# Fitting a minibinder to a streptococcal DUF1642 protein

The target was a DUF1642 domain-containing protein from Streptococcus, possibly a single domain of it. The site was mostly helical, mixing aromatic, aliphatic and polar side chains.

Target sequence: MFLQDLEQLDEPETVKIPQMVADWIDVCKDNLAIGLYTAMNPDFLKQWNKNDELICWIRKISNQELFARAWLGGYEVEQEKRYKIYIKSTGQDLFNNKGNLRFMYKVHADNTGFFFTKSELEENSLGWVFDCPGIEIEEVKE

Starting 79-residue minibinder: GYEELLEFFRERLRSPRRQSIVLFFLIREMGEQQLRKYEEKAANGEATPEVRRNIRILRIFLEAAAEAQAEAEAEAAAQ

Predicted starting complex, target first:
Amino acid sequence: MFLQDLEQLDEPETVKIPQMVADWIDVCKDNLAIGLYTAMNPDFLKQWNKNDELICWIRKISNQELFARAWLGGYEVEQEKRYKIYIKSTGQDLFNNKGNLRFMYKVHADNTGFFFTKSELEENSLGWVFDCPGIEIEEVKE
Amino acid sequence: GYEELLEFFRERLRSPRRQSIVLFFLIREMGEQQLRKYEEKAANGEATPEVRRNIRILRIFLEAAAEAQAEAEAEAAAQ
């Protein structure tokens, strides 16, 4: 029983990790000591990476396991949250028409051109929508 | 040195300090995977000082992991 527990590993499945963790794995790919220390002693991570969010993330044991699984078996980066953005007073939705972003009335609801990541909004100088009282932001659920 | 690094790995891998049995085996697999990578580099003529150092570090780590497993097996047998 106990020996089997020591030798028993979950079969690696494709894990989903935050982008910041994926970036850290890329940094560590040729630096073995940092990779092992990250999994074994997260407090030393501060010497190599000043991202407090990453440090807090890796302190949780389940995330240490997720880090090791991602390292060994590969990973997918968690999809950025996608948002639907519309003007409260008019109901017009932000729409990406072949790179031309504008607010319009929705004619057909099946078009993913109505969905945006925060990065996409910021790249198009629309980051202000997150702080604008006249705008409603709705997270797209899968 | 060797002794200090071996004791560092021993401290992190011993049963009372090990935070998860699953994590232990995952970290050991990380070490085994990396050792194979560096041994292949050395066999292909890329035995730089860095590659040789990493091979030594990995062998010390895996020695500590084998000790931790043997200690855990001995504890189970003494039930």
């Amino acid at each position: 029983m106990f020996l089997q527990d020591l030798e028993q590993l979950d079969e690696p499945e494709t894990v989903k990790i935050p982008q910041m963790v994926a970036d850290w794995i890329d940094v560590c790919k040729d630096n073995l000591a940092i990779g092992l220390y990250t999994a074994m002693n997260p407090d030393f991570l501060k010497q190599w990476n000043k991202n407090d969010e990453l440090i807090c993330w890796i302190r949780k044991i389940s995330n240490q396991e997720l880090f090791a699984r991602a390292w060994l078996g590969g990973y997918e980066v968690e999809q950025e949250k996608r948002y639907k953005i519309y003007i409260k007073s008019t109901g017009q939705d932000l729409f990406n028409n072949k790179g031309n972003l504008r607010f319009m009335y929705k004619v057909h609801a099946d078009n993913t051109g109505f969905f945006f990541t925060k990065s996409e909004l910021e790249e198009n100088s629309l980051g202000w929508v997150f702080d604008c009282p006249g705008i409603e932001i709705e997270e797209v659920k899968e | 040195g060797y002794e200090e690094l071996l004791e560092f790995f021993r401290e992190r891998l011993r049963s009372p300090r090990r935070q998860s049995i699953v994590l232990f085996f995952l970290i050991r697999e990380m070490g085994e995977q990396q050792l194979r990578k560096y041994e292949e580099k050395a066999a292909n003529g890329e035995a730089t000082p860095e590659v040789r150092r990493n091979i030594r570090i990995l062998r010390i780590f895996l020695e500590a992991a084998a000790e931790a497993q043997a200690e855990a097996e001995a504890e189970a047998a003494a039930q």

All structures and binding effects described here came from prediction, not from experiment. Each step mutated the best binder so far, called the parent sequence.

## The binder's first two helices

Step 1 changed proline 16 to histidine and glutamate 29 to arginine. Neither had assignable contacts, since the starting binder could not be placed reliably. The mutant was predicted to bind far more avidly and became the parent sequence. His16 met target Tyr37, and Arg29 met target Leu72. Removing a helix-straining proline or an acid facing an acidic target may have helped.

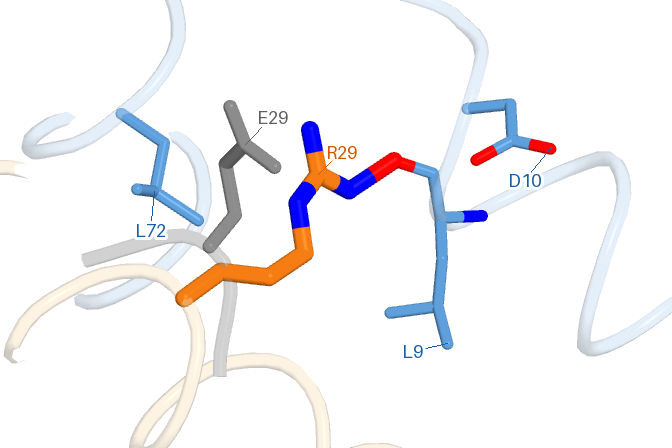
Glutamate 29 to arginine near target Leu9, Asp10 and Leu72, with the old side chain gray, the new orange and target residues blue. These views use one predicted model apiece and draw its polar contacts as dashes; the text counts only contacts that most of the models share.

Step 2 changed arginine 12, which touched target Tyr37 with a backbone hydrogen bond, to histidine, and leucine 23, which lay against target Gln64 and Glu65, to glutamine. In the model, the change seemed to hurt. His12 touched target Tyr37 and Phe44, and Gln23 kept only target Gln64. The binder shifted and lost its Ser20 hydrogen bond to target Glu65, though either mutation could have been responsible.

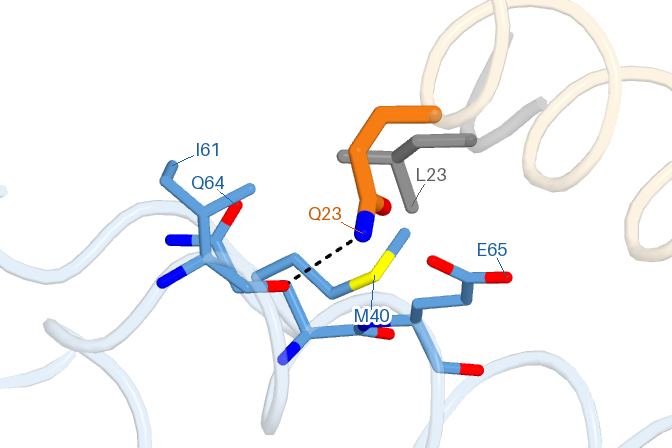
Leucine 23 to glutamine near target Met40, Gln64 and Glu65.

Step 3 changed leucine 23, beside target Gln64 and Glu65, to isoleucine, and asparagine 54, beside target Ala33, to leucine. Modeling suggested a large loss of affinity. No credible complex emerged, so contacts offered no explanation.

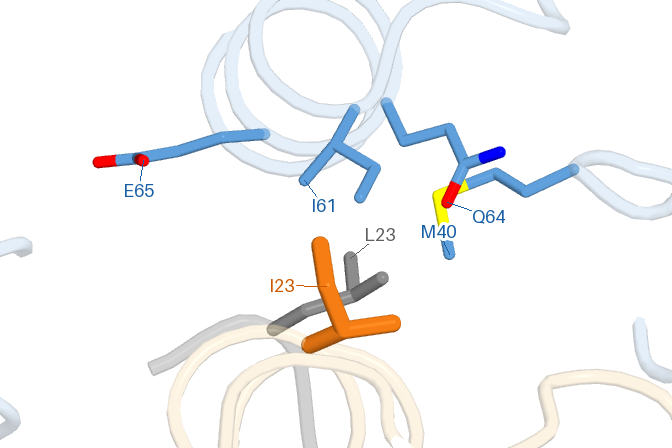
Leucine 23 to isoleucine near target Met40, Gln64 and Glu65.

Step 4 again changed arginine 12 to histidine and leucine 23 to glutamine, adding glutamine 34 to glutamate. Gln34 had touched target Trp71 and hydrogen-bonded to the backbone of target Lys29. Carrying all three, the binder was expected to bind far worse than the parent sequence. Gln23 and Glu34 hydrogen-bonded to target Gln64 and Trp71, respectively, but the binder moved and His12 left target Tyr37 for Met40 and Asn41. Losing that aromatic contact may have outweighed the new bonds.

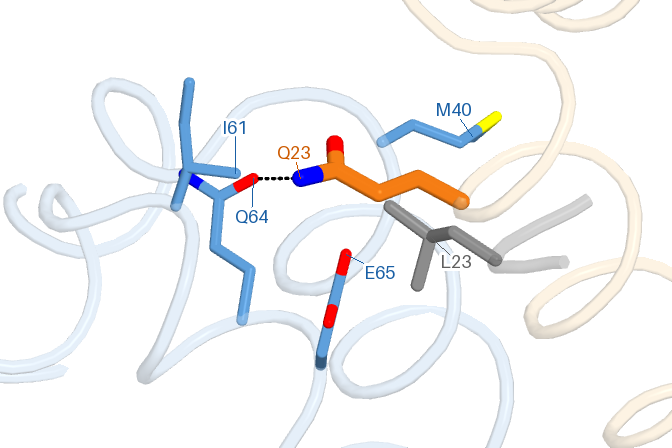
Leucine 23 to glutamine, with target Met40, Ile61, Gln64 and Glu65.

## The edge around target Leu32, Trp71 and Leu72

Step 5 changed glutamine 34, beside target Lys29 and Trp71, to glutamate, and alanine 76, without lasting contacts, to glutamate. The mutant was predicted to bind about as avidly as the parent sequence, which was retained. Glu34 touched target Leu32 and hydrogen-bonded to target Trp71, while Glu76 stayed free. Binder Gln33 lost its own bond to that tryptophan, suggesting an even trade.

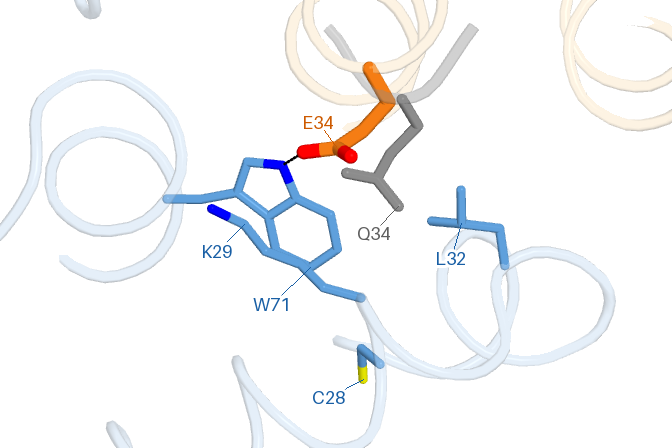
Glutamine 34 to glutamate near target Lys29, Leu32 and Trp71.

Step 6 changed arginine 29, against target Leu72, to lysine, and leucine 58, against target Ala33, to phenylalanine. The change seemed to weaken predicted binding. Lys29 kept its contact and added a salt bridge to target Asp10, while Phe58 moved to target Leu32. Binder Asn54 and Ile57 lost contacts, so the bulkier ring may have unsettled helix 3.

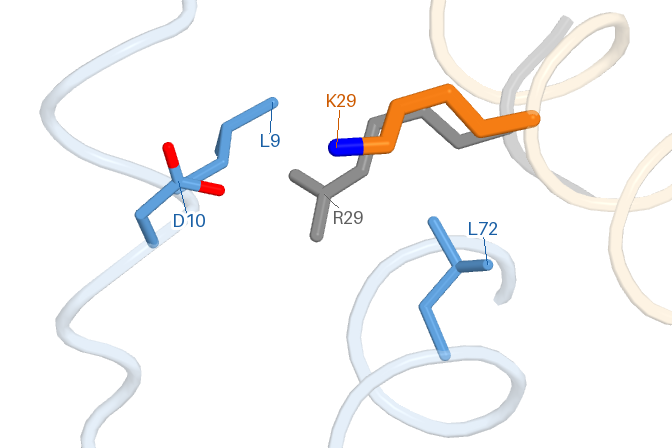
Arginine 29 to lysine near target Leu9, Asp10 and Leu72.

Step 7 changed leucine 13 to isoleucine, serine 20 to glutamine and glutamine 33 to alanine. The originals had hydrogen-bonded to target Tyr37 (through backbone), Glu65 and Trp71, respectively, and Gln33 also touched target Leu72. Modeling suggested that the binder lost much of its affinity. It could no longer be placed reliably, perhaps because three contact points were disturbed together.

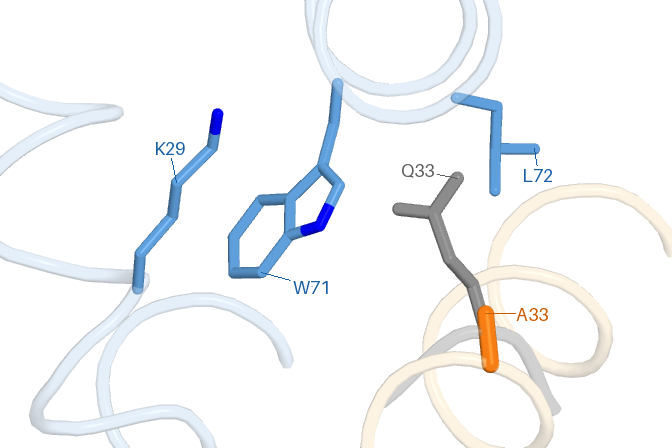
Glutamine 33 to alanine near target Lys29, Trp71 and Leu72.

## Helix 2 and the surface around target Met40

Step 8 changed leucine 23, beside target Gln64 and Glu65, to glutamine; glutamine 34, beside target Lys29 and Trp71, to glutamate; and arginine 53, without steady contacts, to aspartate. Carrying these, the binder was expected to bind better, and it became the parent sequence. Gln23 hydrogen-bonded to target Gln64 and the Met40 backbone, Glu34 bonded to target Trp71, and Asp53 remained free. The binder shifted, bringing Arg12 against target Phe44 and His16 against target Asn41. An amide at 23 could satisfy polar groups that leucine could not, but the contrast with step 4 suggested that keeping Arg12, adding Asp53, or both also mattered.

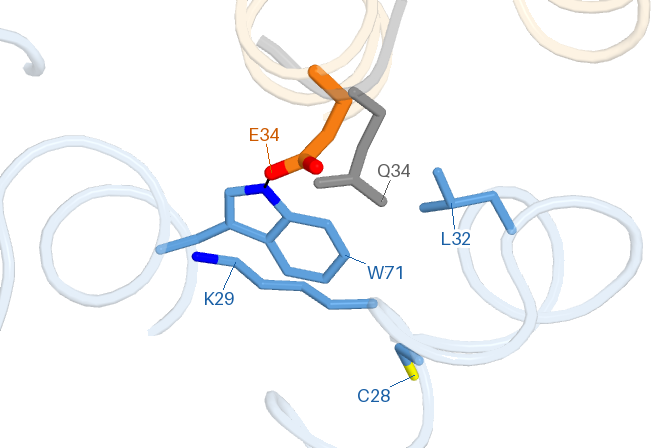
Glutamine 34 to glutamate, with target Cys28, Lys29, Leu32 and Trp71.

Step 9 changed phenylalanine 8, against target Tyr37, to valine, and valine 22, against target Leu6, to histidine. The mutant was predicted to bind more avidly and became the parent sequence. Val8 made no lasting contact, while His22 hydrogen-bonded to target Glu65 and Gln23 settled against target Met40. A donor facing the carboxylate plausibly helped, although neither mutation was tried alone.

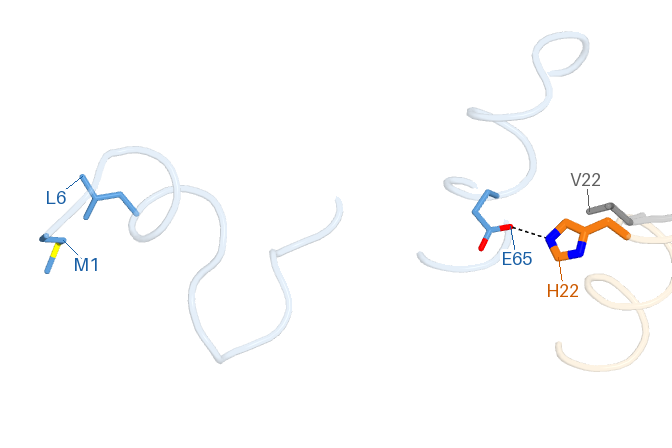
Valine 22 to histidine near target Met1, Leu6 and Glu65.

Step 10 changed glutamine 19, which grazed target Met40, Asn41 and Pro42, to serine, and asparagine 54, which grazed target Leu32, to phenylalanine. The change seemed to hurt greatly in the model, leaving no dependable complex. Such faint contacts did not explain it, though step 3 had also put a hydrophobic residue at 54.

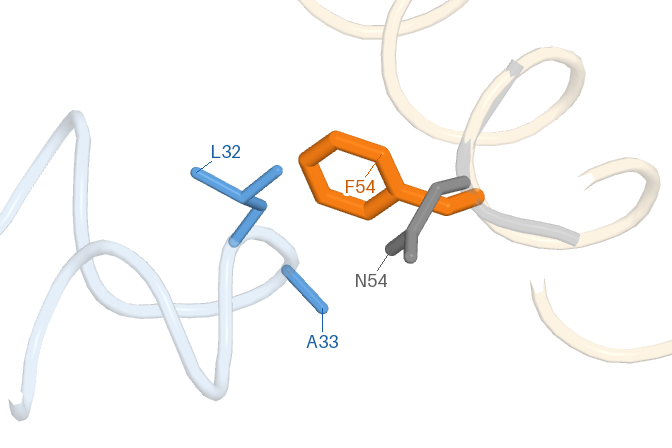
Asparagine 54 to phenylalanine near target Leu32 and Ala33, with the variant laid onto the earlier design's pose.

## The aromatic patches at target Tyr37 and Trp71

Step 11 changed arginine 12, against target Tyr37 and Phe44, to phenylalanine, and histidine 16 to alanine. His16 had hydrogen-bonded to target Asn41 and touched target Asp43 and Phe44. Modeling suggested a steep fall in affinity. Phe12 kept only target Tyr37, and Ala16 had no steady partner, probably being too short to reach the polar patch.

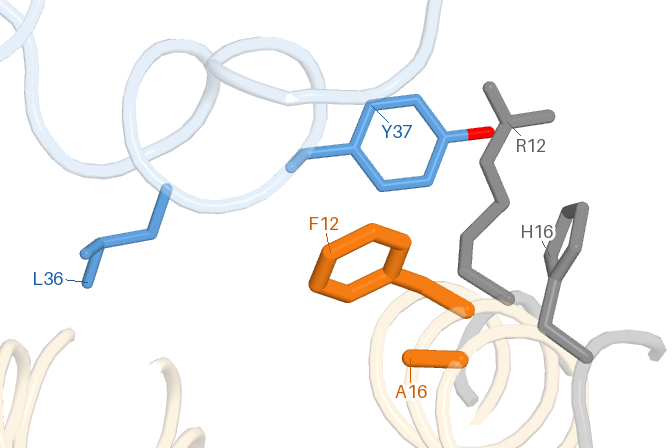
Arginine 12 to phenylalanine and histidine 16 to alanine near target Leu36 and Tyr37, with the old binder laid onto the new pose.

Step 12 changed methionine 30 to tryptophan and glutamate 34 to arginine. Met30 had nestled among target Leu36, Met40, Phe67, Ala68, Trp71 and Leu72; Glu34 had bonded to target Trp71 and formed a salt bridge with target Lys29. Carrying both mutations, the binder was expected to bind far worse, and its position became uncertain. Tryptophan may have overfilled the pocket, and arginine may have repelled the lysine.

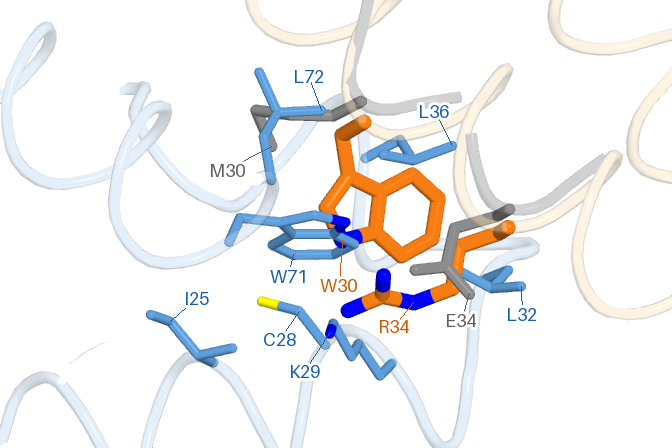
Methionine 30 to tryptophan and glutamate 34 to arginine near target Lys29, Leu36, Trp71 and Leu72, with the variant laid onto the earlier design's pose.

Step 13 changed arginine 12, against target Tyr37 and Phe44, to tyrosine, and glutamate 34, paired with target Lys29, to arginine. The mutant was predicted to bind far less avidly. Again no convincing complex formed, consistent with a charge clash, although the reversal was never isolated.

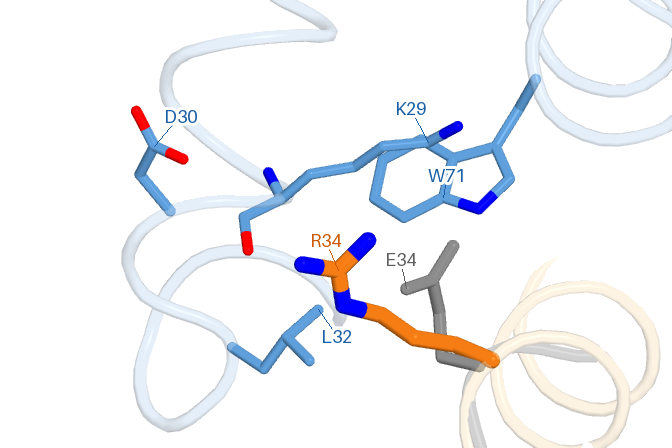
Glutamate 34 to arginine near target Lys29, Leu32 and Trp71, with the variant laid onto the earlier design's pose.

Step 14 changed arginine 12 to leucine, histidine 16 to threonine and glutamate 34 to glutamine. The first two had covered target Tyr37, Asn41, Asp43 and Phe44, while Glu34 bonded to target Lys29 and Trp71. The change seemed to damage predicted binding severely. Leu12 retained both aromatic contacts, but Thr16 reached only target Asn41, and Gln34 lost the salt bridge and hydrogen bond. These losses probably added up.

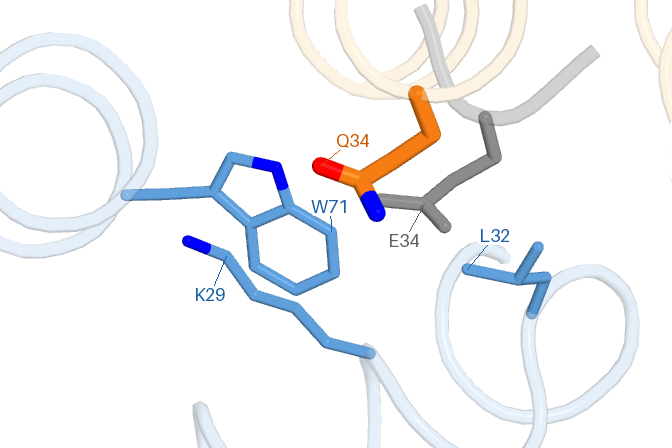
Glutamate 34 to glutamine near target Lys29, Leu32 and Trp71.

Step 15 changed arginine 12, against target Tyr37 and Phe44, to glutamine, and tyrosine 38, against target Leu32, to serine. Modeling suggested that affinity dropped sharply. Gln12 kept only target Tyr37, and Ser38 had no lasting contact. Both shorter side chains probably left hydrophobic surface uncovered.

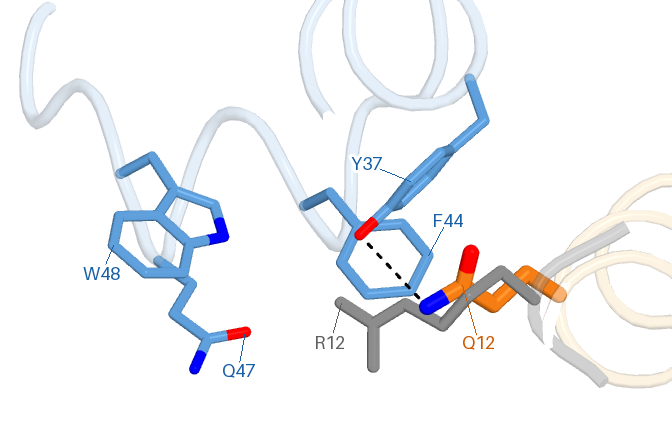
Arginine 12 to glutamine near target Tyr37, Phe44 and Trp48.

Step 16 changed arginine 12, against target Tyr37 and Phe44, to tyrosine, and glutamine 19, which brushed target Met40 through Pro42, to glutamate. Carrying these, the binder was expected to bind far worse. Tyr12 hydrogen-bonded to target Asn41 and the Tyr37 backbone, and Glu19 touched target Ile61. The binder shifted, however, and its Phe9 left target Ala33 and Tyr37, so the new bonds apparently came at the expense of packing.

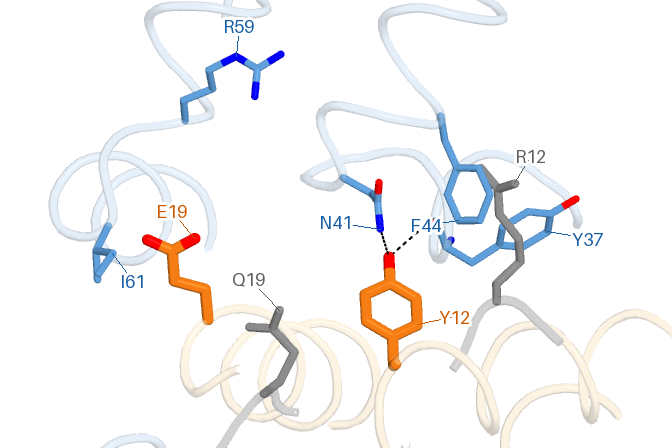
Arginine 12 to tyrosine and glutamine 19 to glutamate near target Tyr37, Asn41, Phe44 and Ile61, with the old binder laid onto the new pose.

## The whole interface

The best design came from step 9 and carried the mutations of steps 1, 8 and 9. It had a confidently modeled interface and was predicted to bind far better than the starting binder.

Final sequence: GYEELLEVFRERLRSHRRQSIHQFFLIRRMGEQELRKYEEKAANGEATPEVRDNIRILRIFLEAAAEAQAEAEAEAAAQ

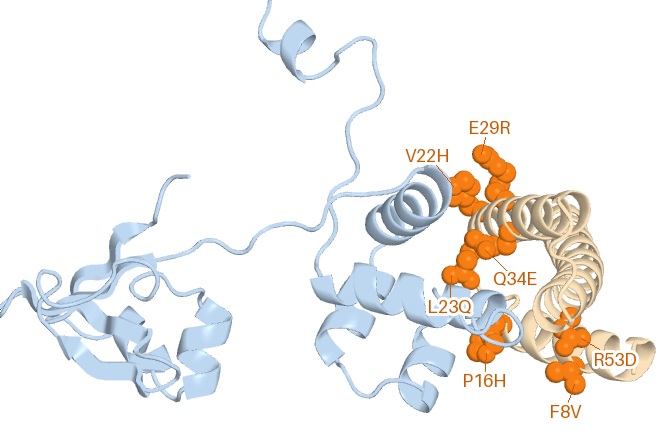
The final complex, with the target pale blue, the binder pale orange and side chains that differ from the start as orange spheres.

The predictions favored a flexible hydrophobic side chain, binder Met30, in the pocket between target Leu36 and Trp71, with binder Leu26 alongside. Binder Phe9, Tyr38, Ile57, Leu58 and Phe61 covered target Leu32, Ala33, Leu36 and Tyr37, while binder Arg29 and Gln33 lay against target Leu72.

Around this core, they favored a long arginine at binder position 12 across target Tyr37 and Phe44, histidines at 16 and 22 bonding to target Asn41 and Glu65, an amide at 23 bridging target Met40 and Gln64, and an acid at 34 meeting target Lys29 and Trp71.

They disfavored replacing Arg12, shrinking binder residues 16 or 38, enlarging 30, making 34 positive and making 54 hydrophobic. Because mutations always came in groups, each of these preferences remained an inference.